Side-chain replacements in a minibinder against a phage tail protein

The target, a side tail phage protein from Stenotrophomonas acidaminiphila: MDNYFTLITAKGREKLAASLIPGGRPFTVSAIAYGDGGGAPVVPVDNRAGLVGEVHRRPVNSLEPDPENPGWVFARGVLPPEVGGWVIREVSLWDDDGDMVAYGNYPDTRKPVLAAGSAKELITDVYIEVGAAANVILQINPSLVTATQAWVQQQLALALQKHERDNRARRHFLNQI

The starting 75-residue minibinder: SRRRAIRAVRRFARRELGFPRIRILHIPRWVDRDRGRTRYRFIFAENDDDGDGRRRHYEFEYEEDDEDEDEDEDE

The two are predicted to dock like this:
């Protein structure tokens, strides 16, 4: 596939429009999620509520304007070495209400689990068009004693996913006794 | 640095593709802290102001040694 793009979702456009009202709520980006496309390339559509095959989600590390293109911003995600075991084929941005507000395809990018042999991390900058009048607020709040709600939800989701896998294995073993 | 890498892809696009301006969509980059190296992969298209998101995207790889690399060089 030679065509890549990130689009604002229908839900995201609704929220972006709301942010244009004087005194309205800002458009937010608080999380970035990665998907494997269910094992195949994806063509982004604007009416999805989530990735085809989500494999990882974490708080967005930063949201910055693109100095070259007014009305564009980029969101940064940092994938540490110990996170992986999949091929990234799609990417999405999420707001502080937990709605997917941006969605894009991604060139096949293998992220291995590197705990044993590599100090490599993968950093992703994902560009989206938000328009000149939109209010965009980064929902990473590092000054709190606790992480942002999006960060906490991401850590809980990762822990629950691991826990569910471990419990399935234990439950299967115990049922054989 | 990211700034050097962005200058590199812009130079490549201008000189090799004839694109005076580009629109970047993704910058996956691998940071190898043991070796002090960073590899960038740019996904970009020509930026011609018509807003056509259907333009062909290109990939460009750029790799550089980080600033503290001098202590590991034998030159």
């Amino acid at each position: 596939m030679d065509n890549y793009f990130t689009l604002i979702t229908a839900k995201g456009r609704e929220k972006l429009a709301a942010s244009l009202i004087p005194g309205g709520r800002p458009f937010t980006v608080s999380a970035i999620a990665y998907g494997d496309g269910g094992g195949a390339p994806v063509v982004p559509v604007d009416n999805r509520a989530g990735l085809v095959g989500e494999v990882h989600r974490r708080p967005v590390n930063s949201l910055e304007p693109d100095p070259e293109n007014p009305g564009w911003v980029f969101a940064r995600g940092v994938l540490p070495p110990e996170v992986g075991g999949w091929v990234i084929r799609e990417v999405s941005l999420w707001d502080d209400d937990g709605d997917m507000v941006a969605y894009g395809n991604y060139p096949d990018t293998r992220k291995p689990v590197l705990a044993a042999g590599s100090a490599k991390e993968l950093i992703t900058d994902v560009y989206i068009e938000v328009g000149a009048a939109a209010n965009v607020i980064l929902q990473i709040n590092p000054s709190l004693v606790t992480a942002t709600q999006a960060w906490v939800q991401q850590q809980l989701a990762l822990a629950l996913q691991k826990h569910e896998r471990d419990n399935r294995a234990r439950r299967h073993f115990l049922n054989q006794i | 640095s990211r700034r050097r890498a962005i200058r590199a892809v812009r130079r490549f696009a201008r000189r090799e593709l004839g694109f005076p301006r580009i629109r970047i969509l993704h910058i996956p980059r691998w940071v190898d802290r043991d070796r002090g190296r960073t590899r960038y992969r740019f996904i970009f298209a020509e930026n011609d102001d018509d807003g056509d998101g259907r333009r062909r995207h290109y990939e460009f790889e750029y790799e550089e040694d980080d600033e503290d690399e001098d202590e590991d060089e034998d030159e």

The binder's first strand pairs with the target strand running from E121 to Y127. Its first helix reaches target F74, D125 and E68, while its second strand and a later loop lie near target P107 and Y4. All structures and binding changes here come from computation, with nothing measured at the bench. Every replacement is in the binder and is made on the running best.

Round 1. D32->T alters a first-strand aspartate resting against target K120, and R54->M a loop arginine grazing target N3. Predicted binding is sharply reduced. The binder shifts, M54 settles against N3, T32 hardly reaches K120, and binder L25 leaves target Y4 and F5. Losing a negative charge beside the lysine may matter, but neither replacement is tested alone.

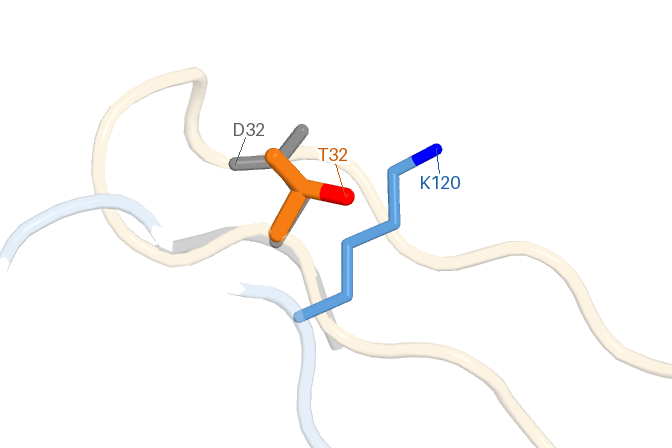
D32->T near target K120, with the old binder overlaid on the new pose, the old side chain gray, the new one orange and target residues blue. Only one of the repeated predictions is pictured each time, with dashes for its possible hydrogen bonds; the description keeps to bonds found in a majority of the models.

Round 2. R2->Q replaces a helix arginine that lies against target F74, forms a salt bridge with D125 and hydrogen-bonds to Y127, despite the like-charged R76 nearby. It underperforms badly in silico. Glutamine hydrogen-bonds to R76 and D125 but gives up F74 and Y127. Arginine's reach and charge seem to outweigh any repulsion from R76.

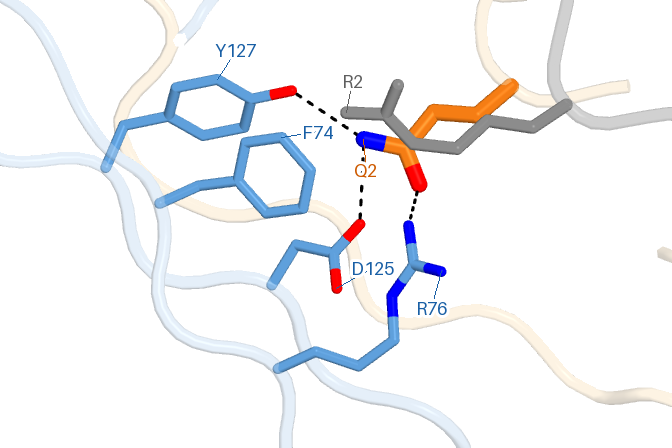
R2->Q with target F74, R76, D125 and Y127.

Round 3. I27->E changes a first-strand isoleucine that pairs its backbone with target D125 and packs against D125 and Y127. This is predicted to impair binding severely. Glutamate hydrogen-bonds to Y127, but the backbone pairing at D125 disappears. The likely cost is lost hydrophobic packing, compounded by placing one acid beside another.

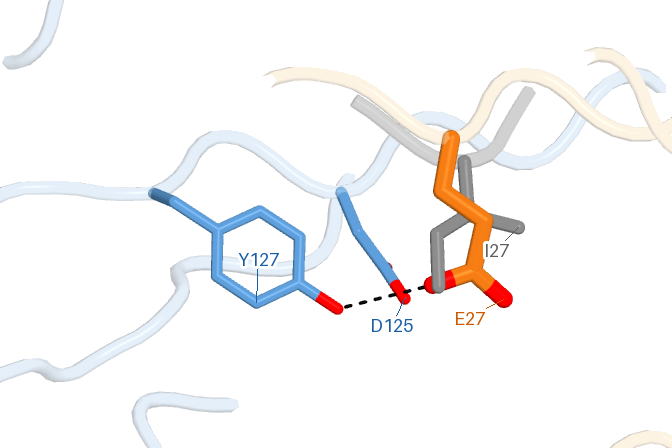
I27->E with target D125 and Y127.

Round 4. P28->I swaps out a first-strand proline sitting against target Y106. The design ranks better and becomes the running best. Isoleucine also sits against Y106, and some contacts vanish, including binder R29's salt bridge to target D125, so the contacts don't explain the gain. Plausibly a beta-branched residue supports the strand better than proline, which lacks a backbone NH.

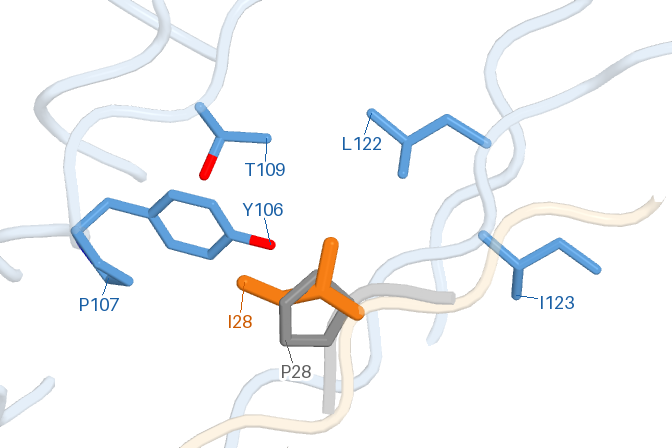
P28->I with target Y106, P107, T109, L122 and I123, the old binder overlaid on the new pose.

Round 5. H26->L replaces a first-strand histidine touching target Y106 and V126. Predicted binding is essentially unchanged, so H26 stays. The pose moves and leucine keeps only V126, while binder I28 and W30 pick up target P107 and T109, perhaps compensating.

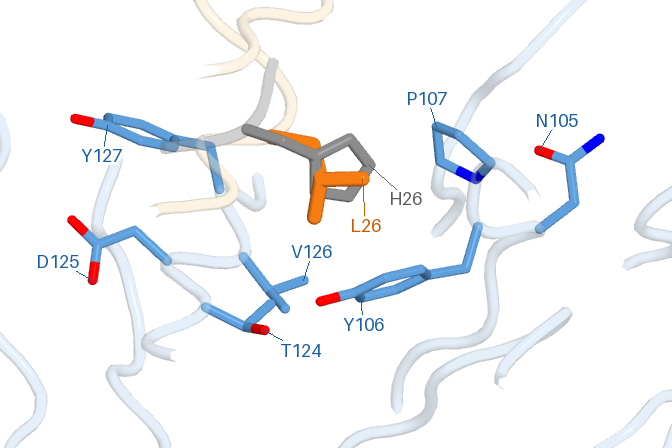
H26->L with target N105 to P107 and T124 to Y127.

Round 6. G53->R and H57->Q are both loop replacements. The glycine has no lasting contact, while the histidine lies against target D2, N3 and Y4 and hydrogen-bonds to the D2 and Y4 backbone. The pair is predicted to improve binding, and both are carried forward. In a shifted pose, R53 hydrogen-bonds through its backbone to N3 and lies across target F5 and L7. Q57 keeps N3 and Y4 but releases D2. Broader coverage of the target's N-terminal segment may explain the gain, though the credit can't be divided.

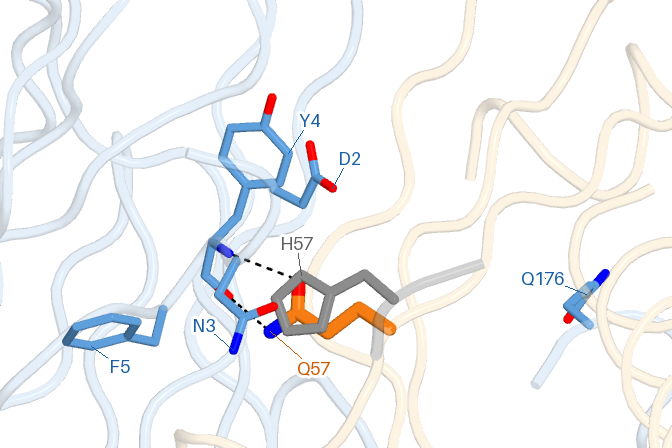
H57->Q with target D2, N3, Y4, F5 and Q176.

Round 7. R29->I and V31->M fall in the first strand. The arginine pairs with and rests on target I123, near the like-charged R76, and the valine pairs with target E121. The design ranks about level and is not kept. Both backbone pairings survive, and both new side chains touch I123. The backbone may matter more here than extra hydrophobic contact.

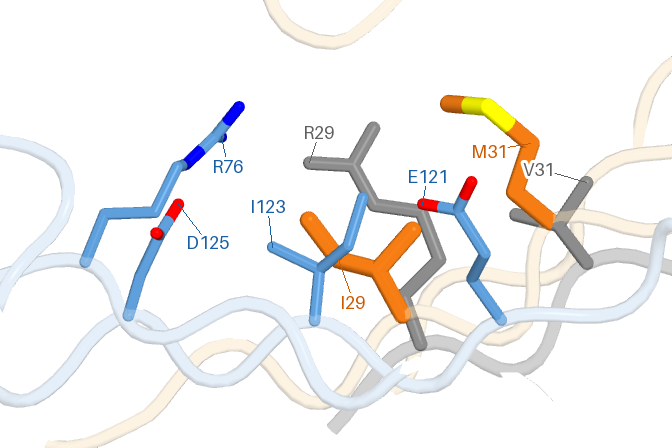
R29->I and V31->M with target R76, E121, I123 and D125.

Round 8. L25->E changes a first-strand leucine that touches target W72 and pairs with Y127, and R33->W removes a loop salt bridge to target E121. There is no clear change in silico, and neither is retained. E25 still pairs with Y127 but now touches target F5. W33 pairs with and leans on target A119, and hydrogen-bonds to E121. These new contacts may simply offset the old ones.

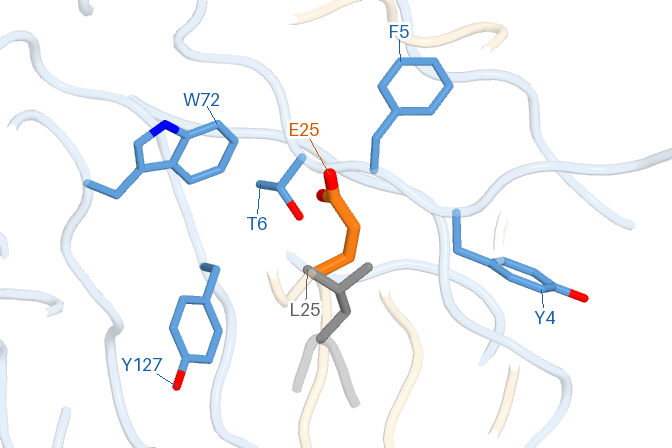
L25->E with target Y4, F5, T6, W72 and Y127.

Round 9. R33->A removes that same salt bridge, and D34->E lengthens a loop residue skimming target G117 to A119. Predicted binding holds steady, as does the running best. A33 makes no persistent contact and E34 only skims G117 and S118, suggesting the bridge to E121 is dispensable.

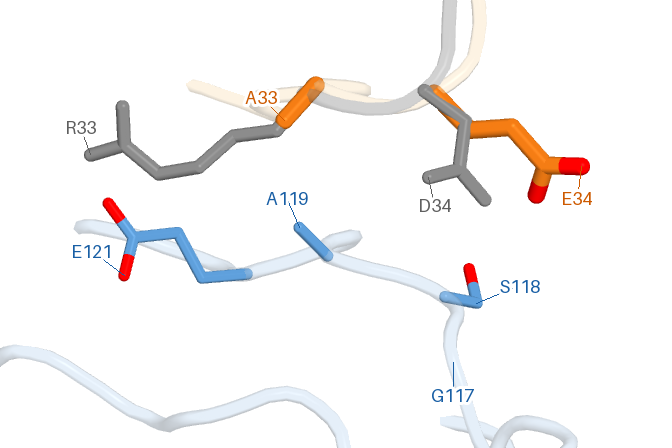
R33->A and D34->E with target G117, S118, A119 and E121.

Round 10. R2->A truncates the arginine contacting target F74, D125 and Y127, while I28->L changes the isoleucine against target Y106 and P107. The pair ranks far worse. Alanine loses all of those contacts, and leucine keeps Y106 while trading P107 for T109 and T124. Round 2 makes the missing arginine the likelier cause, but leucine could contribute.

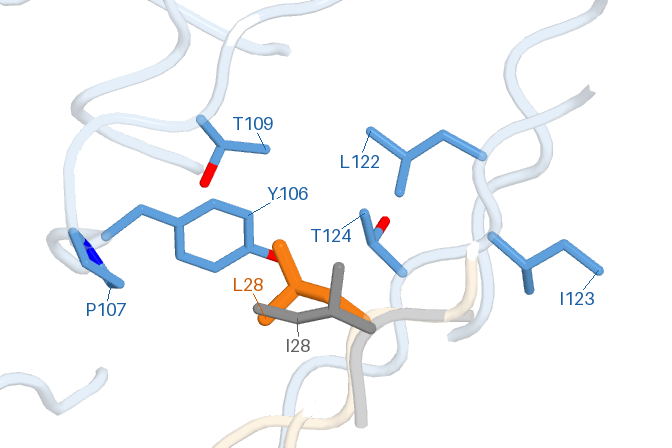
I28->L with target Y106, P107, T109, L122, I123 and T124.

Round 11. H26->L returns, now alongside R53 and Q57, with the histidine still touching target Y106 and V126. Predicted binding is about the same, and the histidine remains. The binder repositions, and leucine touches target P107 and V126. Either side chain apparently covers the valine adequately.

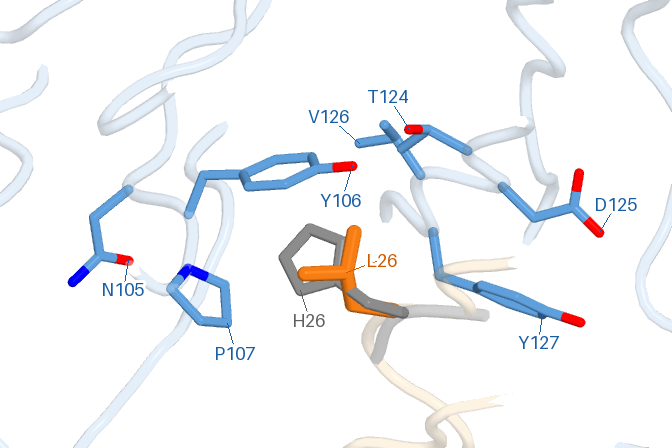
H26->L with target N105 to P107 and T124 to Y127.

Round 12. R29->L replaces the arginine paired with target I123, and D32->T the aspartate against target K120. Together they are predicted to impair binding heavily. The pose shifts, with L29 retaining its hold on I123 and T32 only brushing target A119 and K120. Position 29 accepted isoleucine in round 7, and D32->T also featured in round 1's drop, so suspicion falls on threonine, without proof.

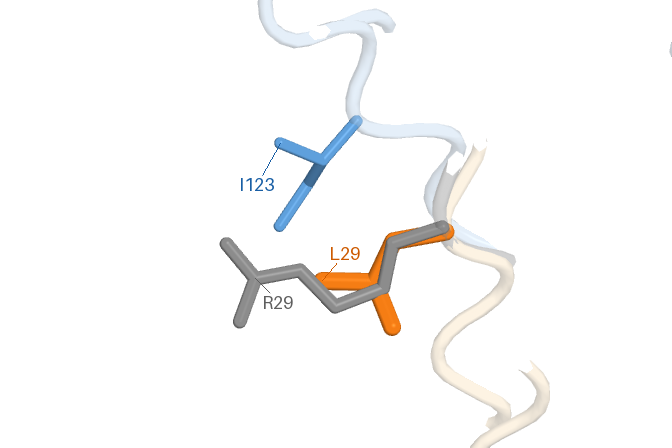
R29->L with target I123, the old binder overlaid on the new pose.

Round 13. I27->H replaces the isoleucine packed against target D125 and Y127. It falls far behind the running best in silico. Histidine keeps the D125 backbone pairing and adds a hydrogen bond there, but leaves Y127. Binder L25 also loses its pairing with Y127, and binder H26 leaves target V126. As with glutamate, a polar contact seems a poor substitute for hydrophobic packing on the tyrosine.

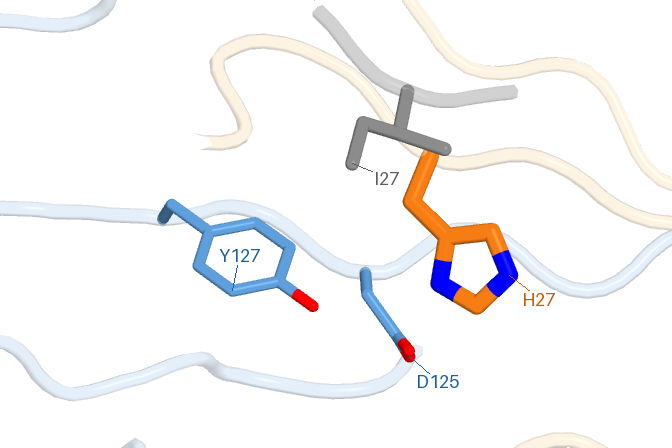
I27->H with target D125 and Y127.

Round 14. R41->E reverses a second-strand charge that grazes target P107 and D108, and R54->W changes the loop arginine grazing target N3. The ranking barely moves, so both are dropped. E41 has no stable contact, and W54 merely brushes N3 and F5. Both positions look peripheral.

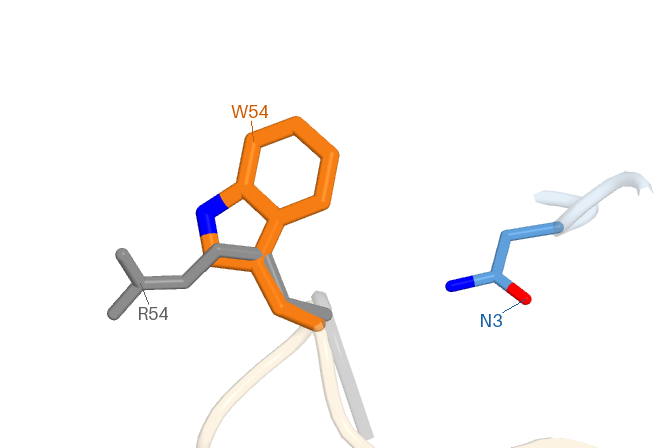
R54->W with target N3.

Round 15. L25->V shortens the leucine touching target W72 and pairing with Y127, and E75->V changes the binder's last residue, which has no regular target contact. Predicted binding is much the same, and neither is adopted. V25 touches target Y4 instead and still pairs with Y127, while V75 stays uninvolved. As in round 8, the preserved backbone pairing may be what counts.

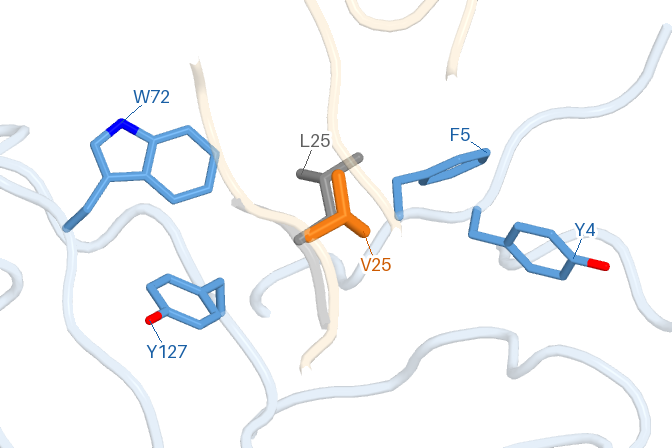
L25->V with target Y4, F5, W72 and Y127.

Round 16. I24->Y enlarges a first-strand residue against target Y127, and R35->I changes a loop residue with no sustained contact. The variant ranks alongside the running best without displacing it. Y24 still touches Y127 and I35 gains no partner. Small gains and losses elsewhere may cancel.

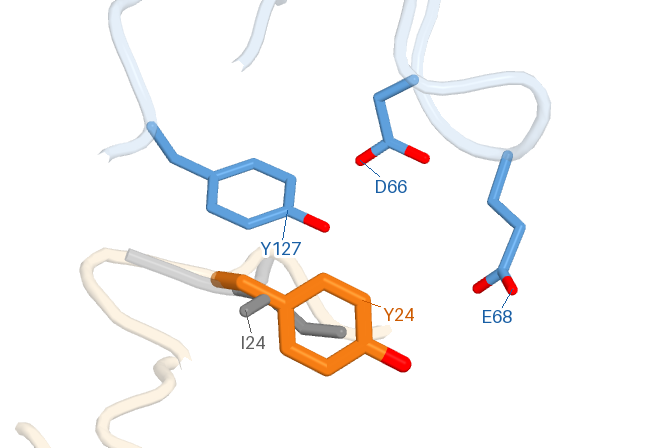
I24->Y with target D66, E68 and Y127.

The overall best comes from round 6 and carries P28->I, G53->R and H57->Q. It ranks far better than the start, with a confidently predicted interface.

Its sequence: SRRRAIRAVRRFARRELGFPRIRILHIIRWVDRDRGRTRYRFIFAENDDDGDRRRRQYEFEYEEDDEDEDEDEDE

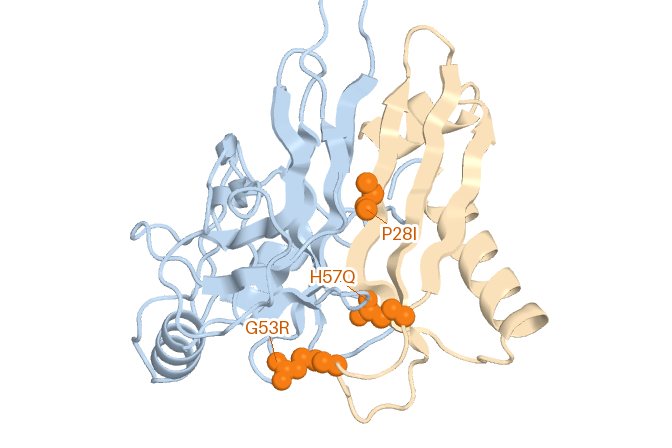
The final complex, with the target pale blue, the binder pale orange and side chains that differ from the start as orange spheres.

The predictions favor a binder strand paired along target E121 to Y127, with isoleucine at binder 27 packing against D125 and Y127, and arginine at binder 2 reaching F74, D125 and Y127. They prefer isoleucine to proline at binder 28, beside target Y106, and the R53 and Q57 pair against the target's N-terminal segment. Aspartate at binder 32, beside target K120, looks worth keeping, though it is never tested alone.

The replacements predicted to cost most are glutamate or histidine at binder 27, shorter neutral residues at 2 and, less certainly, threonine at 32. Binder positions 24 to 26, 31, 33 to 35, 41 and 75 appear tolerant of the changes tried, most of them tested in pairs.